# Shaping a nanobody against a cubilin CUB domain

The target was a CUB domain of human cubilin, a receptor involved in vitamin B12 uptake. The binding site covered several β-strands and their adjoining loops.

Target sequence: CGGELSGATGSFSSPGFPNRYPPNKECIWYIRTDPGSSIQLTIHDFDVEYHSRCNFDVLEIYGGPDFHSPRIAQLCTQRSPENPMQVSSTGNELAIRFKTDLSINGRGFNASWQAV

Starting nanobody: EVQLLESGGGEVQPGGSLRLSCAASGFTFSDYLMSWYRQAPGKQREWVSTILVNGGTFYAESVKGRFTISRDNAKNTLYLQMSSLRAEDTAVYYCAALDTRPRGGRPLYRIGKYYWGQGTLVTVKP

The predicted pose of the binder on its target:
């Protein structure tokens, strides 16, 4: 899971989506679009079991090329098909990390992005 | 103000085809990300397909190669062409619209708001 993603649009998902995601995983995605553009990321389906304060299963989104960049979002609690999660960057790069532990799991997530 | 009206659902034999339509009004259709979702009896609503403002298309793994999403911005209509239908495709299918236009120049996290249609039932006979 994870990888480098480029181009004007794309998608990615948790491993096994829409089946339950595996325990003890860390998936890392780097998104890069053309210079001068920004990125709109939409998370269409997010079924990640909350256990406490994002200490277990979490999706984190950073507004730049790596995890030294400012963290835009930390997602671990929402199951809301009618309220998609949206993240906008100011630059052309995002770094994204999905970490899972041993316990409760859900179906995970699917996301798409577009340069704007 | 925003209205989404699905049509085209019905009963179909396995392996058959249906074309769903979603007529949109009350917003600038070409500025919105459009999606199809479905909800089978006893299951959670699940994402099926998305078409982006710039025309990029994405599909759930379970429907890739069988479903085609499209939009006609001149007619303010979203479509889902379904083929090779299976019993597990039986569900209420929902049209959904999302404003994805960015505001400001700073990183932004928000909970977006889908506008939803009423749904159209697709039944694939066993």
């Amino acid at each position: 899971c994870g990888g480098e993603l480029s181009g004007a649009t794309g998608s990615f998902s948790s491993p096994g989506f829409p089946n339950r995601y595996p325990p003890n995983k860390e998936c890392i995605w780097y998104i890069r679009t053309d210079p001068g553009s920004s990125i709109q990321l939409t998370i269409h389906d997010f079924d990640v079991e909350y256990h406490s304060r994002c200490n277990f299963d979490v999706l984190e989104i950073y507004g730049g090329p790596d995890f030294h960049s400012p963290r835009i979002a930390q997602l671990c609690t929402q199951r809301s098909p009618e309220n998609p999660m949206q993240v906008s960057s100011t630059g052309n790069e995002l770094a994204i990390r999905f970490k899972t532990d041993l316990s409760i799991n859900g179906r995970g997530f699917n996301a798409s992005w577009q340069a704007v | 103000e925003v209205q989404l009206l699905e049509s085209g659902g019905g009963e179909v034999q396995p392996g058959g085809s249906l074309r769903l339509s979603c007529a949109a009004s009350g917003f600038t259709f070409s500025d919105y990300l459009m999606s199809w979702y479905r909800q089978a009896p006893g299951k959670q609503r699940e994402w099926v397909s998305t078409i982006l403002v710039n025309g990029g298309t994405f599909y759930a793994e379970s429907v890739k190669g069988r479903f085609t999403i499209s939009r006609d911005n001149a007619k303010n209509t979203l479509y889902l062409q379904m083929s090779s239908l299976r019993a597990e495709d039986t569900a209420v299918y929902y049209c959904a619209a999302l404003d994805t236009r960015p505001r400001g120049g700073r990183p932004l996290y928000r909970i977006g708001k889908y506008y939803w249609g009423q749904g159209t039932l697709v039944t694939v006979k066993p």

All structures and outcomes here were computed, and none was tested at the bench. Numbering runs sequentially along each chain, without an antibody scheme, and residues belong to the nanobody unless marked as cubilin's or the target's.

In the starting model, CDR3 paired backbone to backbone with cubilin E82, P84, Q86 and S88. CDR2 lay near target T9 and Q114, while framework residues met target H44. Each mutant was built on the best design so far, called the working design, and compared with it.

## CDR3 and CDR2 across the site

In the L98→Y, D99→G mutant, predicted binding was weaker than in the starting design. L98 had rested against cubilin P84 and Q86, and the D99 backbone had hydrogen-bonded to that glutamine. The mutant could not be placed reliably, so neither swap could be singled out.

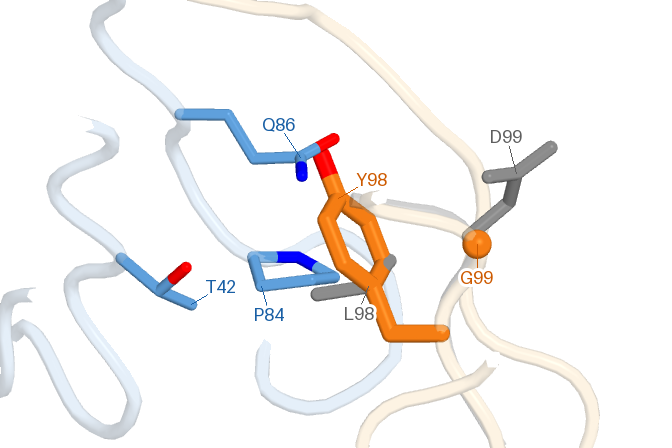
L98→Y and D99→G overlaid on the earlier pose near cubilin T42, P84 and Q86, with old side chains gray, new ones orange and target residues blue. Only one of the repeated predictions is pictured each time, with dashes for its possible hydrogen bonds; a bond that most other predictions lack is treated as absent in the text.

For P107→R, the computed verdict was inconsequential, and proline stayed. It had leaned on cubilin T90, but the mutant's uncertain placement left the arginine's contacts unknown.

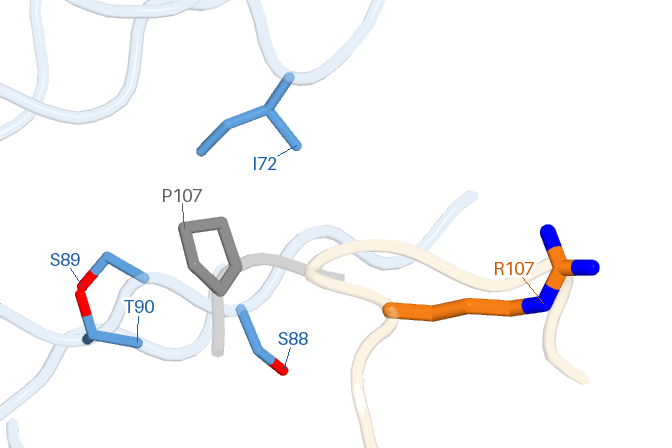
P107→R overlaid on the earlier pose near cubilin I72, S88, S89 and T90.

Introducing L52→F, R106→L and I111→V lowered predicted binding. L52 had contacted cubilin T9 and Q114, R106 had grazed target T90, and I111 had met target N83. No dependable pose emerged to explain the decline.

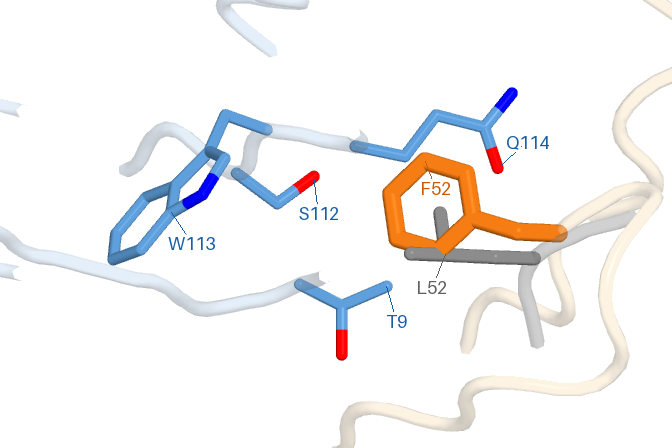
L52→F beside cubilin T9, S112, W113 and Q114.

With N54→Y and R106→Q in place, the nanobody was expected to bind worse. N54 had only brushed cubilin A8, T9 and Q114, and R106 was similarly peripheral. Such light contacts offered no explanation, and the mutant's pose was unresolved.

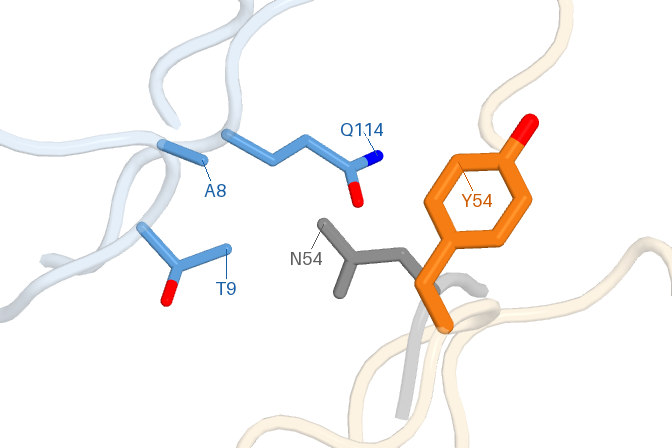
N54→Y beside cubilin A8, T9 and Q114.

## Around cubilin Q86

R110→Y amounted to an upgrade in predicted binding and entered the working design. Tyrosine preserved the arginine's packing and hydrogen bonds with cubilin Q86 and added a bond to target Q40, although D99 and T100 lost their backbone bonds to these glutamines. A flat ring tipped with a hydroxyl may have suited the neutral amides better than a flexible, charged chain.

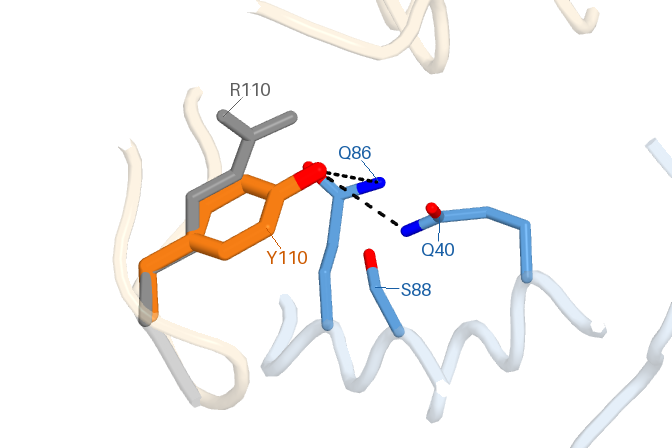
R110→Y beside cubilin Q40, Q86 and S88.

In the T100→S mutant, modelled binding was about as strong as before, so threonine remained. Serine gave up the hydrogen bond to cubilin Q114 and merely skimmed the surface, while Y110 lost its side-chain bond to target Q86. Apparently neither bond mattered much here.

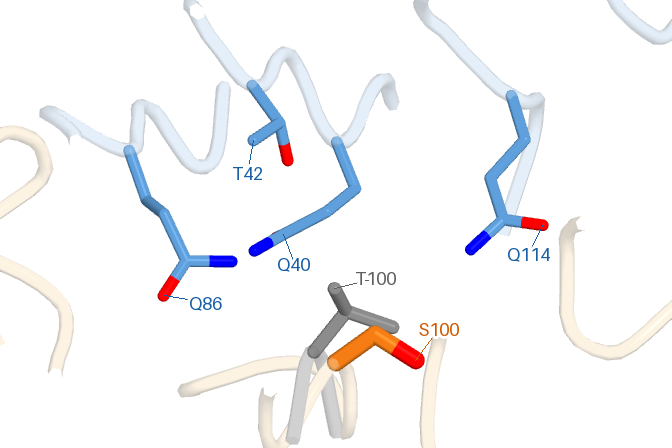
T100→S beside cubilin Q40, T42, Q86 and Q114.

The computed verdict on L98→N was strongly detrimental. Asparagine is close to leucine in size but polar, so the nonpolar packing against cubilin P84 and Q86 probably mattered, though no trustworthy pose was available to confirm this.

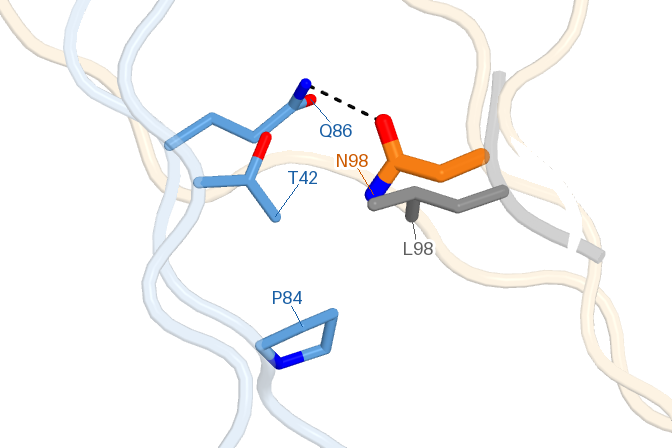
L98→N beside cubilin T42, P84 and Q86.

## Near cubilin Q114 and S88

Introducing T50→V, V53→T and L108→S raised predicted binding, and all three were carried forward. V50 still sat against cubilin H44, and the new hydroxyl of T53 turned a faint contact with target Q114 into a hydrogen bond. S108 held the backbone pairing with target S88 but shed leucine's packing against target I72 and T90. Elsewhere, L33 settled against target T42 and N54 against target Q114. The new bond may have helped, but no swap was tested alone.

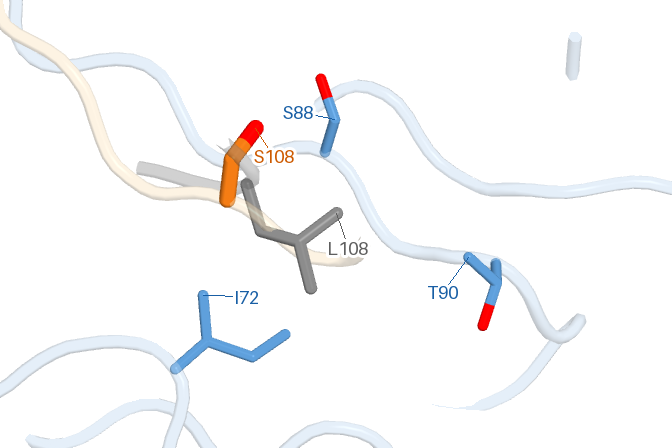
L108→S beside cubilin I72, S88 and T90.

With L52→F alone, the nanobody was predicted to bind worse. Leucine had rested on cubilin Q114, whereas phenylalanine also reached target T9, S112 and W113. However, L33 came away from target T42, suggesting that the larger ring disturbed the surrounding fit.

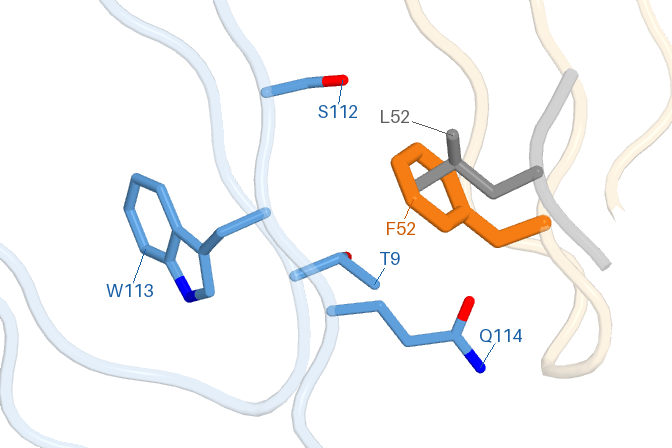
L52→F beside cubilin T9, S112, W113 and Q114.

L52→S was a downgrade in modelled binding. Serine hydrogen-bonded to cubilin Q114, but N54 stopped packing there and L33 again left target T42. Since both a larger and a smaller residue fell short, leucine's medium, nonpolar shape seemed the better fit, and it stayed.

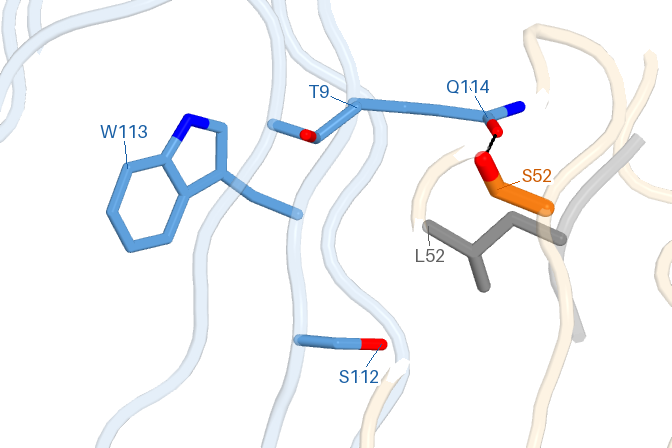
L52→S beside cubilin T9, S112, W113 and Q114.

## Along cubilin P84 and M85

In the N54→E, G112→P mutant, predicted binding roughly matched the working design, and neither swap was kept. E54 loosened the contact with cubilin Q114. Proline, lacking a backbone NH, lost glycine's hydrogen bond to target P84 but lay against target P84, M85 and Q86, which perhaps compensated.

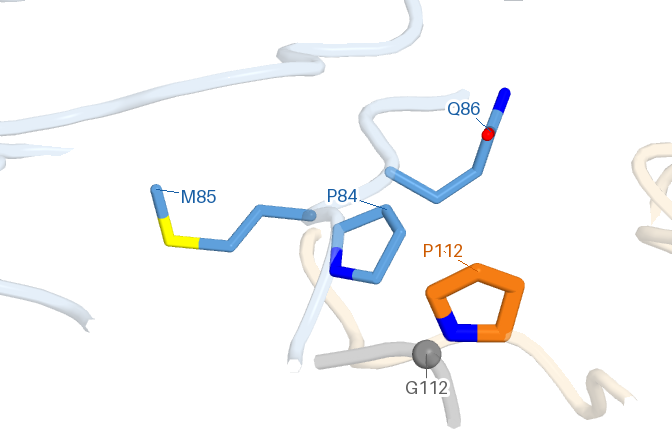
G112→P beside cubilin P84, M85 and Q86.

For Y109→R with G112→L, the computed verdict was severely detrimental. Y109 had covered a hydrophobic patch of cubilin I72, A73, L75, M85 and V87, of which arginine retained only the isoleucine. L112 lost the backbone bond to target P84. A charged group probably suited that patch poorly, though either swap could have contributed.

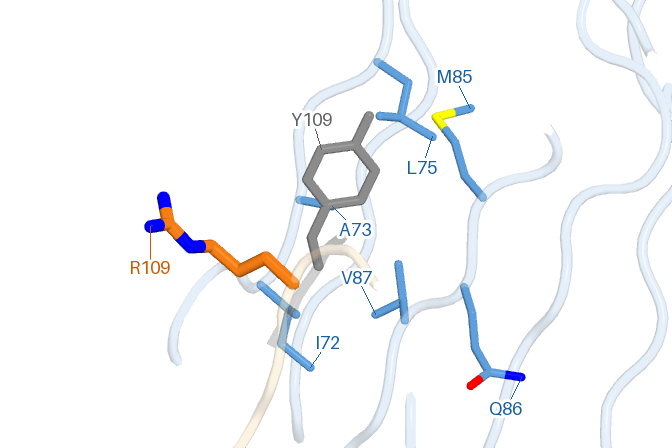
Y109→R beside cubilin I72, A73, L75, M85, Q86 and V87.

Introducing N54→H, D99→S and G112→L sharply lowered predicted binding. H54 hydrogen-bonded to cubilin Q114, and S99, like the aspartate, scarcely reached target Q86. L112 kept its backbone bond this time and pressed against target Q86. In both L112 mutants, L98 lost its packing against that glutamine and Y110 its bond to target Q40, but so had they in the tolerated proline mutant. The contacts therefore left the drop unexplained.

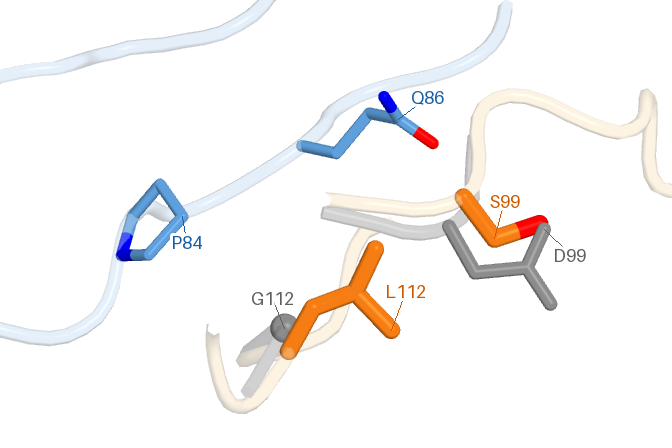
G112→L and D99→S beside cubilin P84 and Q86.

## The center of the site and its rims

With L98→F and R106→K in place, the nanobody was expected to bind far better, and both swaps joined the working design. F98 maintained the contacts with cubilin P84 and Q86 and extended to target T42. Where arginine had hardly engaged, K106 hydrogen-bonded to target S38 and lay along target S89 and T90. T100 also replaced Y110 as the bonding partner of target Q40. Fuller central packing, a better anchored rim or both could account for the gain.

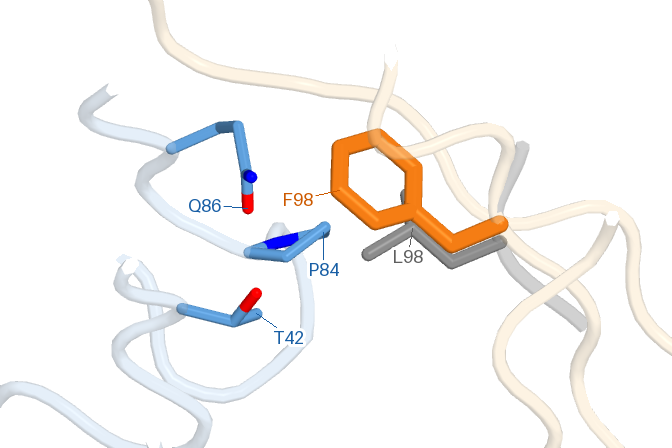
L98→F beside cubilin T42, P84 and Q86.

The prediction for L52→T, F58→S and S108→V came out heavily detrimental. T52 still met cubilin Q114, and V108 still paired with target S88. Serine, however, gave up most of the contact that F58 had made across target T9, G10, S11 and S112. The missing ring was a plausible cause, although other swaps at position 52 had hurt by themselves and T100 also lost bonds to target Q40 and Q86.

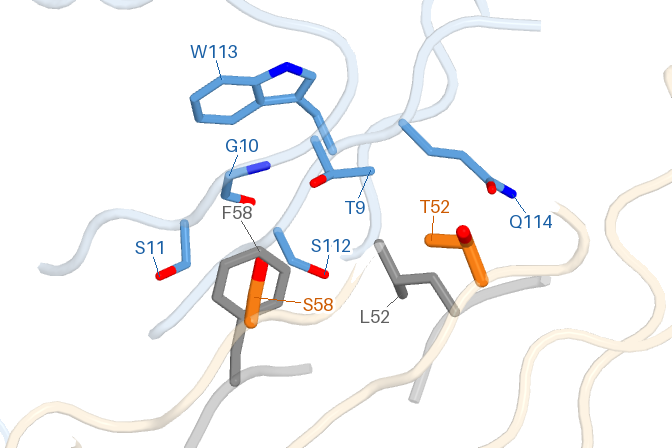
F58→S and L52→T beside cubilin T9, G10, S11, S112, W113 and Q114.

Introducing N54→L, F98→L and S108→L reduced modelled binding. L54 could not make asparagine's side-chain hydrogen bond to cubilin Q114, and L98 no longer reached target T42. L108 regained its packing against target I72 and T90, which seemingly did not offset the losses.

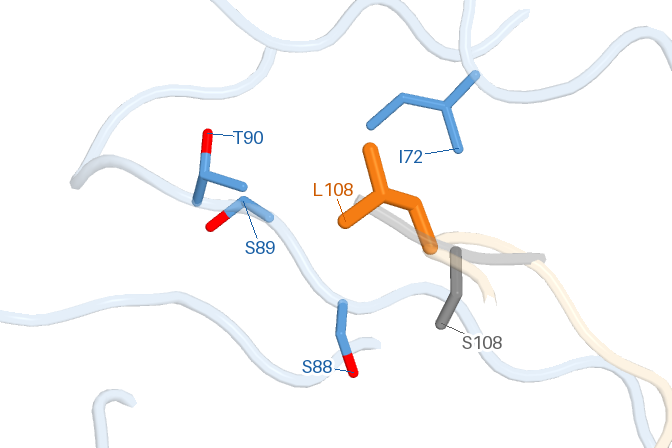
S108→L beside cubilin I72, S88, S89 and T90.

With T53→I and G112→Q in place, the nanobody was predicted to bind far worse. Isoleucine had no hydroxyl to bond with cubilin Q114, and neighboring N54 lost part of its hold there. Q112 forfeited glycine's backbone bonds to target N83 and P84. Both regions changed at once, so their effects could not be separated.

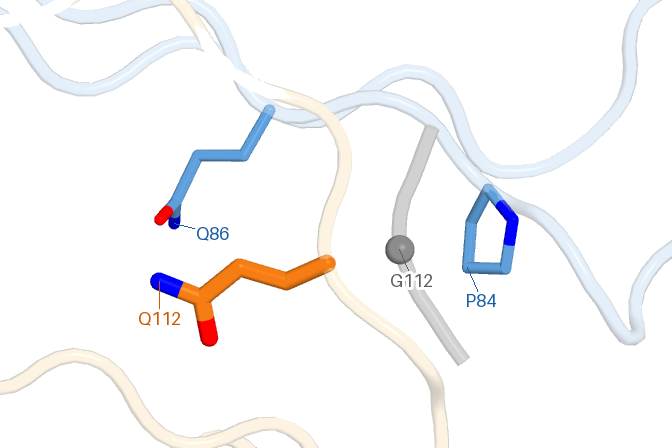
G112→Q beside cubilin P84 and Q86.

K106→Y with Y114→W was a major downgrade in predicted binding. Y106 lay against cubilin S88 and T90 but lacked lysine's bond to target S38. W114 preserved the packing against target E82 and P84 and even gained a backbone bond to the glutamate. Meanwhile, N54 and T100 lost contacts, hinting that the bulkier pair shifted the wider interface.

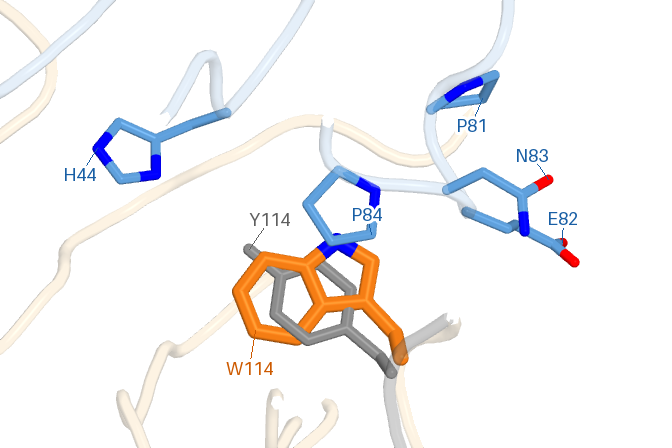
Y114→W beside cubilin H44, P81, E82, N83 and P84.

## The whole interface

The best design carried T50→V, V53→T, L98→F, R106→K, L108→S and R110→Y. Its interface was modelled with confidence, and its predicted binding was far better than at the start.

Final nanobody: EVQLLESGGGEVQPGGSLRLSCAASGFTFSDYLMSWYRQAPGKQREWVSVILTNGGTFYAESVKGRFTISRDNAKNTLYLQMSSLRAEDTAVYYCAAFDTRPRGGKPSYYIGKYYWGQGTLVTVKP

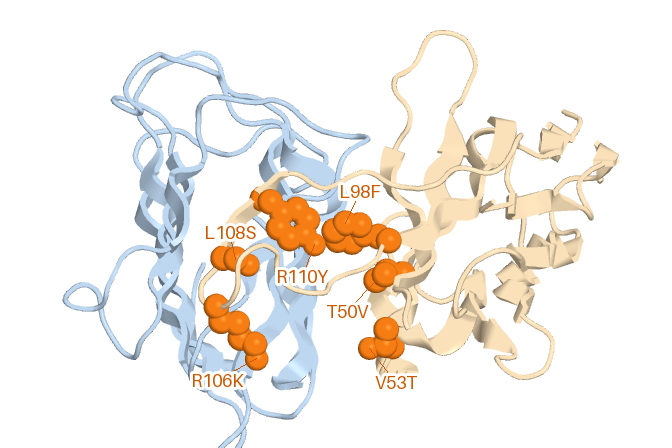
The final complex, with cubilin pale blue, the nanobody pale orange and side chains that differ from the start as orange spheres.

The predictions favored a CDR3 whose backbone paired with cubilin P84, Q86 and S88, supported by aromatic side chains: F98 over target T42 and P84, Y109 on the hydrophobic patch, and Y110 against target Q86. In CDR2, they favored a medium, nonpolar L52, the F58 ring, and small hydrogen-bonding residues at 53 and 54 facing target Q114. Lysine at 106 suited the polar rim at target S38. Only Y110 showed its benefit in isolation, and most other preferences were inferred from combined swaps.

The predictions argued against asparagine at 98 and against phenylalanine or serine at 52. In combinations, they also disfavored removing the rings at 58 or 109, placing leucine or glutamine at 112, and pairing tyrosine at 106 with tryptophan at 114. An added contact was no guarantee of better predicted binding, especially when neighboring contacts gave way.